Scientist: What is the target?

Colleague: Translation initiation factor 1A, or possibly one domain of it, a protein that helps ribosomes begin protein synthesis. The site spans several strands and their loops, plus a short helix and tail at the C-terminus.

Scientist: The target sequence is: MDNDNDENTIRVITPNKKSGEIYGIVEKMSGASRLIVMCEDGVTRNCRIPGKMKKRMWIREGDLVIVKPWEFQDEKGDIIYRYTKTQAAYLSRNHMLPEIIDVFNEKQ

The starting design, a 69-residue minibinder, is: GEPPLTPEEEEANRRWIRETAERLRDPRDFAREVRRRLRRTGDPRPRKTMILAIRVWNEMERERREVAQ

Folding the sequences together gives this model.
């Protein structure tokens, strides 16, 4: 049982597994509008940032993202969403992240 | 953010991370042990080192699958 002192619920989307979406951790930038992402399935992917996300170009090393791998080039993918640090911490504290990519829970 | 790992730091970290992955074949135990070590040593780059650990684990898992095929 968790204790949410203010009891406000944070709305945090999660990967749509039926669509093949997975969590990933941004490892580094790879040229313009591209990211190298360590995904929860163990595959490092070169991911593109969609044009709609250009206003959110502050994606940094260590950010949590949702990746949609490409169907016929599994080493590539699209960034679907970027979590804020607060959102990633929330997911980590509530044990909602796969342990192998959960770099946010430094105090456990 | 954290500063990047130098090549020397990366190589040193890969060594102990590989040893940990060989000893702890469950990925949850592996991730837990790497985090525990980073906390105990006060590592200044815990997130980058965890990212490196994830990469090493997955490289080793891919190598194991290739051998088994």
């Amino acid at each position: 049982m968790d204790n949410d002192n203010d009891e406000n619920t944070i709305r945090v989307i999660t990967p749509n597994k039926k669509s093949g979406e997975i969590y990933g951790i941004v490892e580094k930038m790879s040229g313009a509008s591209r990211l190298i992402v360590m995904c929860e399935d163990g595959v490092t992917r070169n991911c593109r940032i969609p044009g709609k996300m250009k206003k959110r170009m502050w994606i940094r090393e260590g950010d949590l993202v949702i990746v949609k791998p490409w169907e016929f080039q599994d080493e590539k993918g699209d960034i679907i969403y970027r979590y804020t640090k607060t959102q990633a911490a929330y997911l980590s504290r509530n044990h909602m992240l796969p342990e192998i990519i959960d770099v946010f829970n430094e105090k456990q | 953010g954290e500063p990047p790992l130098t090549p020397e730091e990366e190589e040193a970290n890969r060594r102990w991370i590989r040893e940990t992955a060989e000893r702890l074949r469950d990925p949850r135990d592996f991730a837990r042990e790497v985090r525990r070590r980073l906390r105990r040593t006060g590592d200044p780059r815990p997130r980058k080192t965890m990212i490196l650990a994830i990469r090493v684990w997955n490289e080793m898992e891919r190598e194991r699958r290739e051998v088994a095929q």

Colleague: All structures and outcomes here are computed, and none is confirmed by experiment. Each mutant alters the binder and is compared with the best design so far, initially this one, which has no reliable placement on the target.

Scientist: Does p.Gly1Asp+p.Pro27Ile+p.Arg47Ala improve binding? These sit at the N-terminus and in helices 2 and 3, with no known contacts.

Colleague: No, it's a predicted regression. The binder still can't be placed, so contacts offer no explanation.

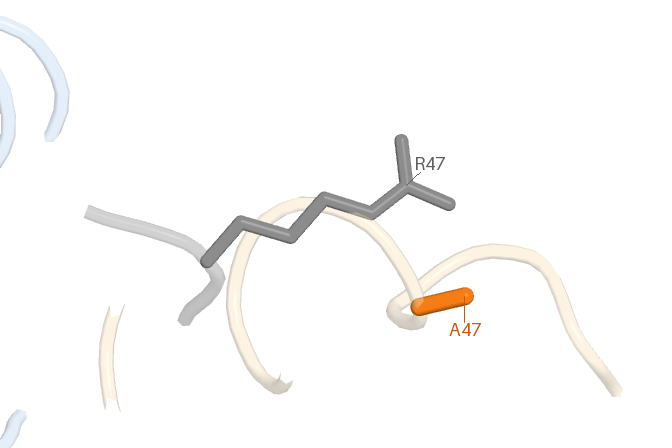
p.Arg47Ala, old binder overlaid on the new pose, with no target residue nearby; close-ups show old side chains gray, new ones orange and target residues blue. The close-ups each come from a single predicted structure, whose polar contacts are dashed; the discussion ignores those that don't recur across predictions.

Scientist: Does p.Ile51Arg+p.Asn58Arg+p.Glu59Arg, at three helix 3 positions without established partners, hurt or help?

Colleague: It's predicted to hurt. The added positive charge brings no dependable pose.

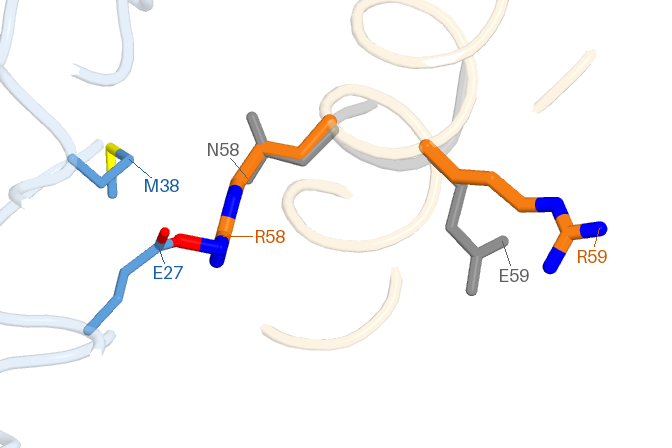
p.Asn58Arg+p.Glu59Arg, old binder overlaid on the new pose, with target Glu27 and Met38.

Scientist: With p.Arg39Lys+p.Arg55Phe, in helices 2 and 3 and again without known contacts, is the complex more or less stable?

Colleague: Less stable, as modelled. Placement remains uncertain, and we keep the starting design.

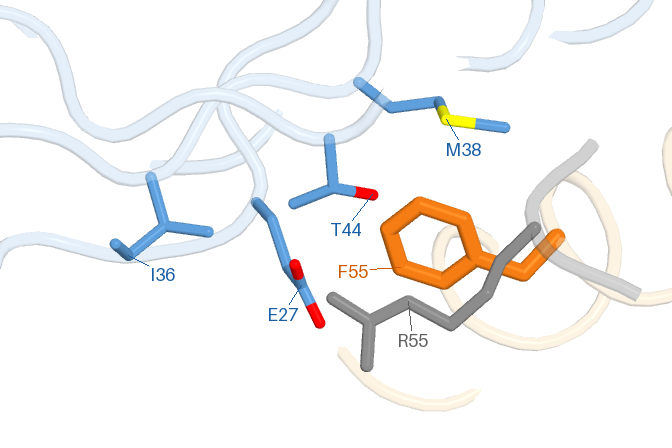
p.Arg55Phe with target Glu27, Ile36, Met38 and Thr44.

Scientist: If we swap in p.Met50Gln+p.Asn58Phe, at two helix 3 positions with no defined partners, does the binder hold on differently?

Colleague: Yes, it's predicted to hold far better, and becomes the best design so far. A clear pose appears, with Gln50 against target Val103 and Phe58 covering target Met38, Cys39, Gly42 and Val43. The ring plausibly shields that largely nonpolar patch from water, though the two mutations share the credit.

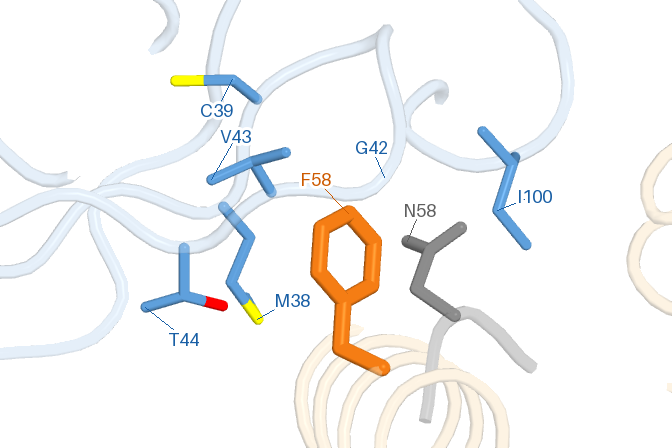
p.Asn58Phe with target Met38, Cys39, Gly42, Val43, Thr44 and Ile100.

Scientist: Does p.Thr20Leu+p.Arg47Lys damage that interface? Thr20, in helix 1, has no regular partner, while Arg47 hydrogen-bonds to the target's Gly62 backbone.

Colleague: No, predicted binding is about the same, and we keep neither mutation. Leu20 makes no lasting contact. Lys47 gives up the hydrogen bond, meets target Val103 and sits near the like charge of target Lys85, so gains and costs may cancel.

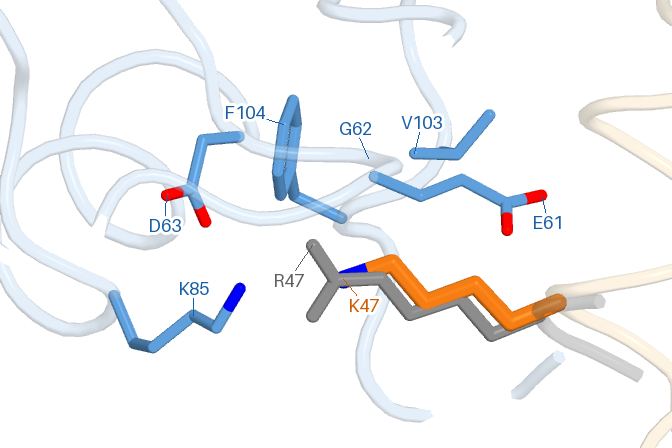
p.Arg47Lys with target Gly62, Lys85, Val103 and neighbours.

Scientist: Will p.Glu66Arg make the binder engage more strongly? Glu66, late in helix 3, doesn't consistently touch the target.

Colleague: No, much less strongly in the prediction. Arg66 finds no partner either, yet binder Phe30 leaves target Ile100, and binder Ala31 and Arg32 leave target Glu99. The contacts don't explain how this charge reversal reaches helix 2.

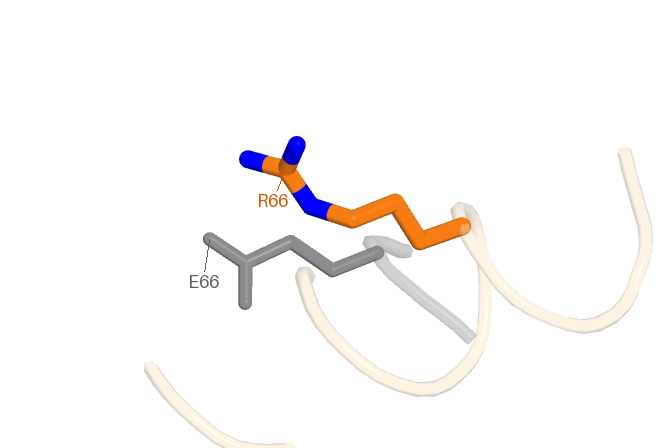
p.Glu66Arg, with no target residue close enough to draw.

Scientist: Is p.Ala31Lys+p.Phe58His an improvement? Ala31 rests against target Glu99, and Phe58 covers the target's Met38 patch.

Colleague: No, it's a large predicted regression, with no trustworthy pose. Lysine may crowd a snug spot, or histidine may be too polar for the patch.

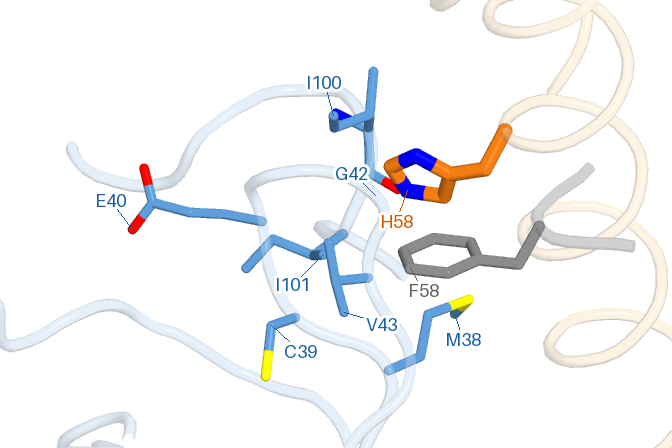
p.Phe58His with target Met38, Cys39, Gly42, Val43 and neighbours.

Scientist: Does p.Arg35Met+p.Arg39Gln+p.Phe58Ser hurt or help? Besides Phe58 on its patch, Arg35 salt-bridges target Glu99 and touches Asn105, and Arg39 grazes target Gln108.

Colleague: It's predicted to hurt badly. Met35 and Gln39 only brush the target's tail, Ser58 hydrogen-bonds to target Glu27 and Thr44, and the binder shifts. The new polar contacts probably can't replace both a salt bridge and a buried ring.

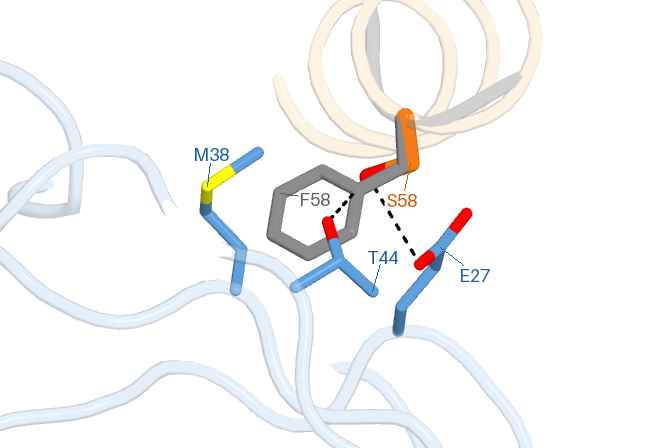
p.Phe58Ser, old binder overlaid on the new pose, with target Glu27, Met38 and Thr44.

Scientist: Would p.Arg32Tyr+p.Ile51Tyr+p.Trp57Asp make the complex more or less stable? Arg32 salt-bridges target Glu99, Ile51 lies against target Glu61 and Gly62, and Trp57 meets target Ile100.

Colleague: Far less stable, as computed, and the pose becomes unreliable. Losing a charge pair, adding bulk or putting an acid beside isoleucine could each be responsible.

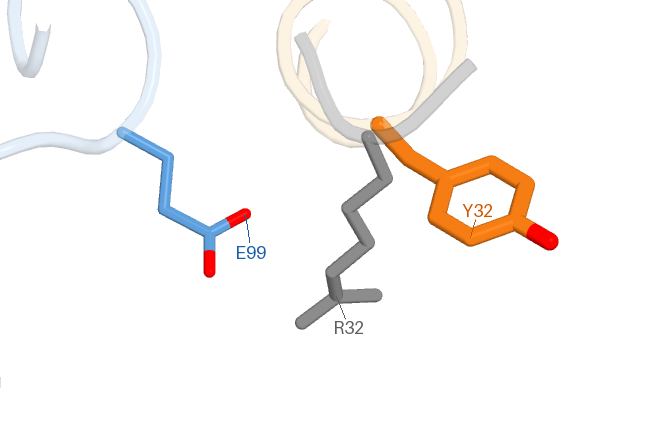
p.Arg32Tyr, mutant overlaid on the earlier pose, with target Glu99.

Scientist: Does the hold change with p.Arg39Gln+p.Gln50Ser? Arg39 skims target Gln108, and Gln50 leans on target Val103.

Colleague: Yes, it's expected to loosen. Gln39 has no steady partner, Ser50 meets target Phe104, and the binder moves, taking its Ala31 and Arg32 off target Glu99. Serine may be too short to preserve the original seating.

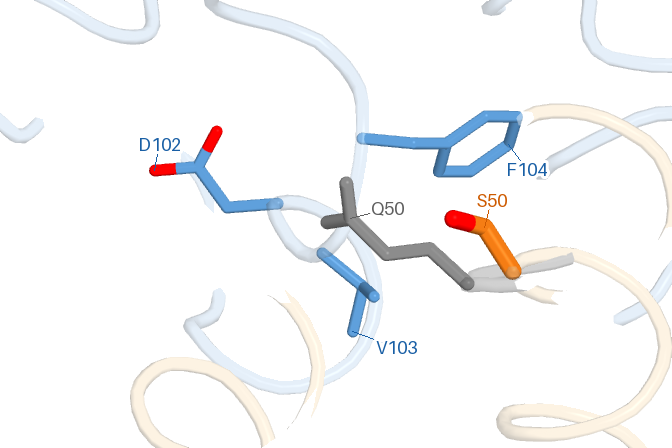
p.Gln50Ser with target Asp102, Val103 and Phe104.

Scientist: Does p.Ala31Val+p.Arg32Trp+p.Phe58Pro damage the interface? The first two residues contact target Glu99, and the third the target's Met38 patch.

Colleague: Yes, predicted binding suffers greatly, and no credible pose remains. Proline may distort helix 3 as well as removing the ring, while tryptophan can't form a salt bridge.

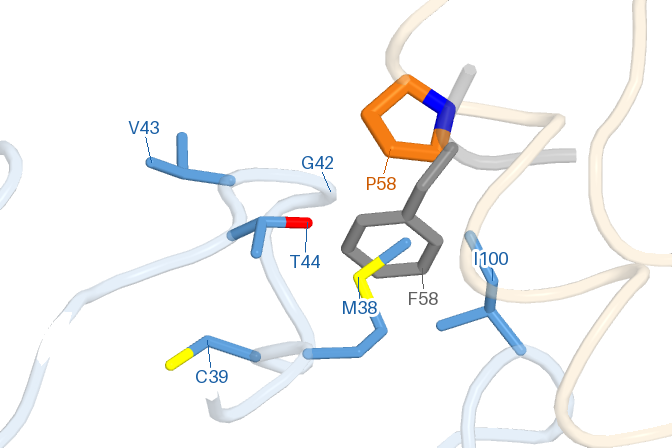
p.Phe58Pro with target Met38, Cys39, Gly42, Val43, Thr44 and Ile100.

Scientist: Will p.Ala31Trp+p.Arg35Gln strengthen engagement? Ala31 touches target Glu99, and Arg35 pairs with its charge and reaches target Asn105.

Colleague: No, modelled engagement is much weaker. Trp31 reaches target Val103 and hydrogen-bonds to the Asp102 backbone, but Gln35 only skims target Asn105, and binder Ile54 loses target Ile100. Bulk at 31 and lost charge at 35 are both plausible causes.

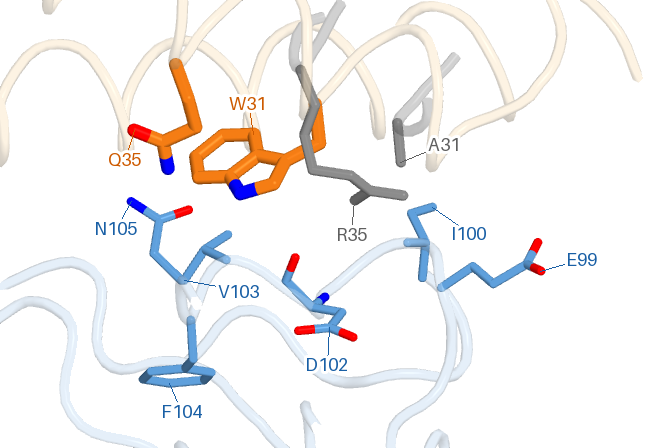
p.Ala31Trp+p.Arg35Gln with target residues Glu99, Ile100 and Asp102 through Asn105.

Scientist: Does p.Gln50Asn, shortening the side chain that meets target Val103, represent an improvement?

Colleague: No, a large predicted regression. Asn50 merely brushes target Phe104, the pose shifts, and binder Arg35 loses its salt bridge to target Glu99. The amide is retained, so glutamine's extra reach seems to matter, as the serine mutant also suggested.

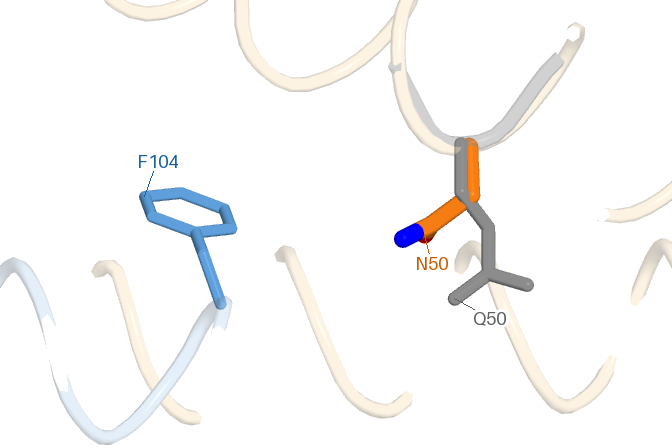
p.Gln50Asn, old binder overlaid on the new pose, with target Phe104.

Scientist: And does p.Ile51Val, beside target Glu61 and Gly62, hurt or help?

Colleague: It's predicted to hurt greatly. Val51 touches target Glu27 and Glu61, and the binder slides, pulling its Pro27 and Phe30 off target Ile100. Both side chains are nonpolar and branched, so the exact fit probably counts.

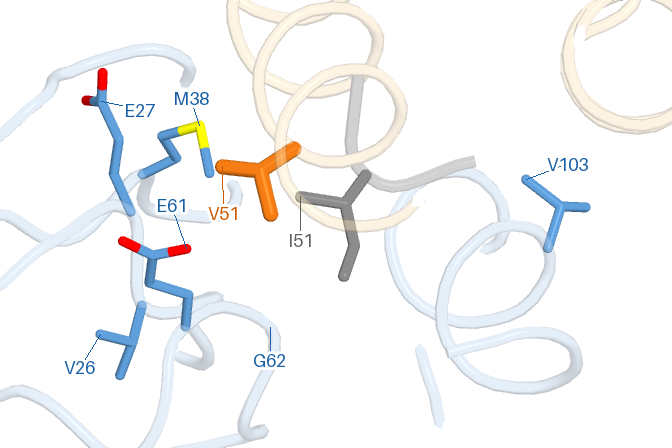
p.Ile51Val with target Glu27, Glu61, Gly62 and neighbours.

Scientist: Is the complex more or less stable with p.Pro27Gly+p.Ile51Gln? Pro27 sits against target Ile100, and Ile51 against target Glu61 and Gly62.

Colleague: Much less stable in the prediction. Gly27 makes only glancing contacts, and Gln51 hydrogen-bonds to the target's Val103 backbone in a shifted pose. Giving up two shaped nonpolar side chains likely costs more than that bond returns.

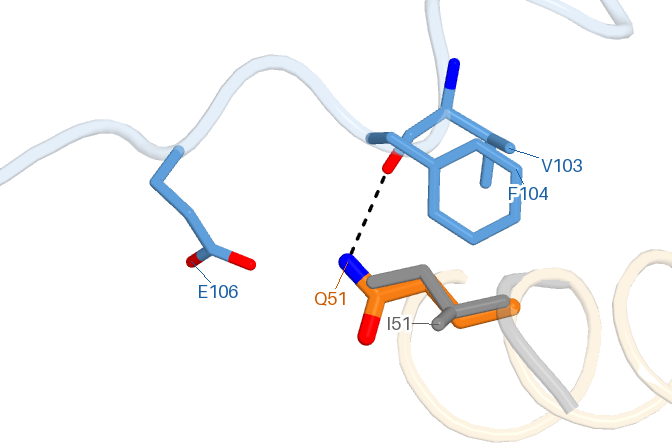
p.Ile51Gln, old binder overlaid on the new pose, with target Val103, Phe104 and Glu106.

Scientist: Does the binder hold differently with p.Arg32Asn+p.Gln50Trp+p.Phe58Lys? The old residues meet target Glu99, Val103 and the Met38 patch, respectively.

Colleague: Yes, its predicted hold is far weaker, with no convincing placement. A charge on the nonpolar patch may be costly, but three contacts change at once.

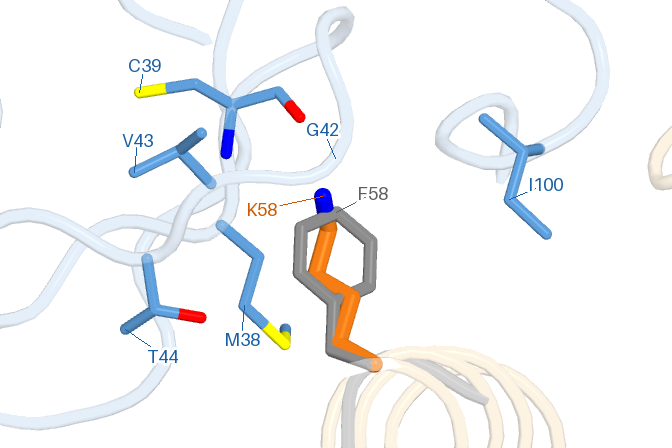
p.Phe58Lys, mutant overlaid on the earlier pose, with target Met38, Cys39, Gly42, Val43 and neighbours.

Scientist: Does p.Ile17Leu+p.Arg28Ala+p.Trp57Phe damage the interface? Ile17 has no regular partner, Arg28 lies against target Glu99, and Trp57 against target Ile100.

Colleague: No, it's predicted to benefit binding, and this is now the best design so far. Leu17 stays out of contact, while Ala28 and Phe57 keep the same partners. Binder Gln50 gains a hydrogen bond to target Asn105 and binder Ile54 reaches target Ile25, though Arg32 no longer presses against target Glu99. Smaller side chains may allow closer seating, but no mutation is isolated.

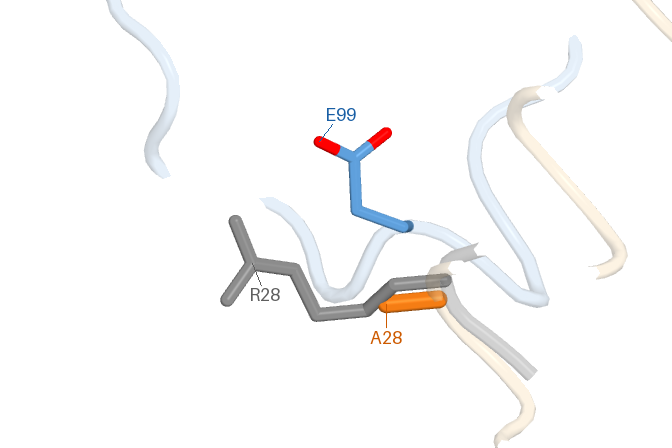
p.Arg28Ala with target Glu99.

Scientist: Will p.Arg47Gln+p.Arg55Gln+p.Phe58Ala make it engage more strongly? Arg47 touches target Val103 and bonds to the Gly62 backbone, Arg55 salt-bridges target Glu27, and Phe58 covers its patch.

Colleague: No, far less strongly, as computed. Gln47 keeps only target Val103, Gln55 trades the salt bridge for hydrogen bonds to target Glu27 and Glu61, and Ala58 hardly reaches the target. Lost charge and lost nonpolar cover may both contribute.

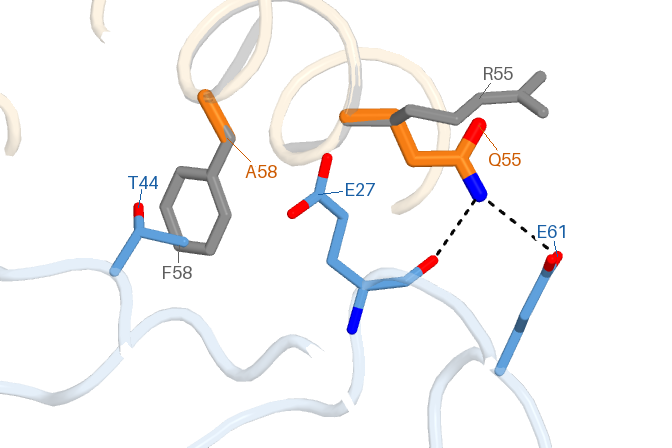
p.Phe58Ala+p.Arg55Gln, old binder overlaid on the new pose, with target Glu27, Thr44 and Glu61.

Scientist: Is p.Arg47Lys by itself an improvement, given Arg47's contacts with target Gly62 and Val103?

Colleague: Yes, a predicted improvement, and we keep it. Lys47 retains the backbone hydrogen bond and nestles against target Gly62, Val103 and Phe104. Earlier, alongside p.Thr20Leu, it lacked that bond and sat near target Lys85, so its benefit seems to depend on the surrounding design.

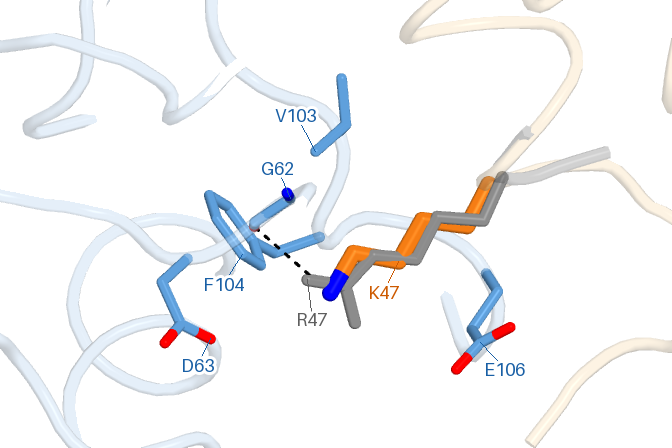
p.Arg47Lys with target Gly62, Asp63, Val103, Phe104 and Glu106.

Scientist: Which design is best overall?

Colleague: That one, p.Ile17Leu+p.Arg28Ala+p.Arg47Lys+p.Met50Gln+p.Trp57Phe+p.Asn58Phe, with a confidently modelled interface and predicted binding far better than the start. Its sequence is: GEPPLTPEEEEANRRWLRETAERLRDPADFAREVRRRLRRTGDPRPKKTQILAIRVFFEMERERREVAQ

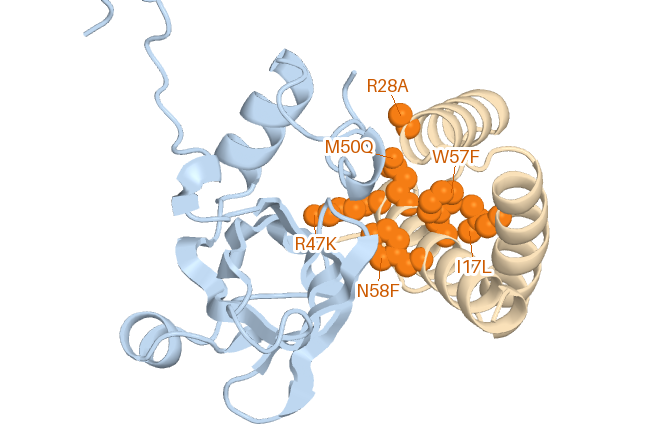
The final complex, target pale blue and binder pale orange, with side chains that differ from the start as orange spheres.

Scientist: So what does this target want from a binder?

Colleague: The predictions favor a nonpolar centre built from helices 2 and 3. Binder Pro27, Phe30, Ile54 and Phe57 gather around target Ile100, Ile51 fits against target Gly62 and Val103, and Phe58 covers target Met38 and Gly42. Around that, they favor arginines at binder positions 32 and 35 for target Glu99 and at 55 for target Glu27, alanines at 28 and 31, glutamine at 50 reaching target Val103 and Asn105, and, in this setting, lysine at 47.

They disfavor shortening binder residues 50 or 51 and reversing the charge at 66. Mutants that enlarge 31, remove those salt bridges or replace Phe58 also fare poorly, though those changes always come with others, so their individual costs are uncertain.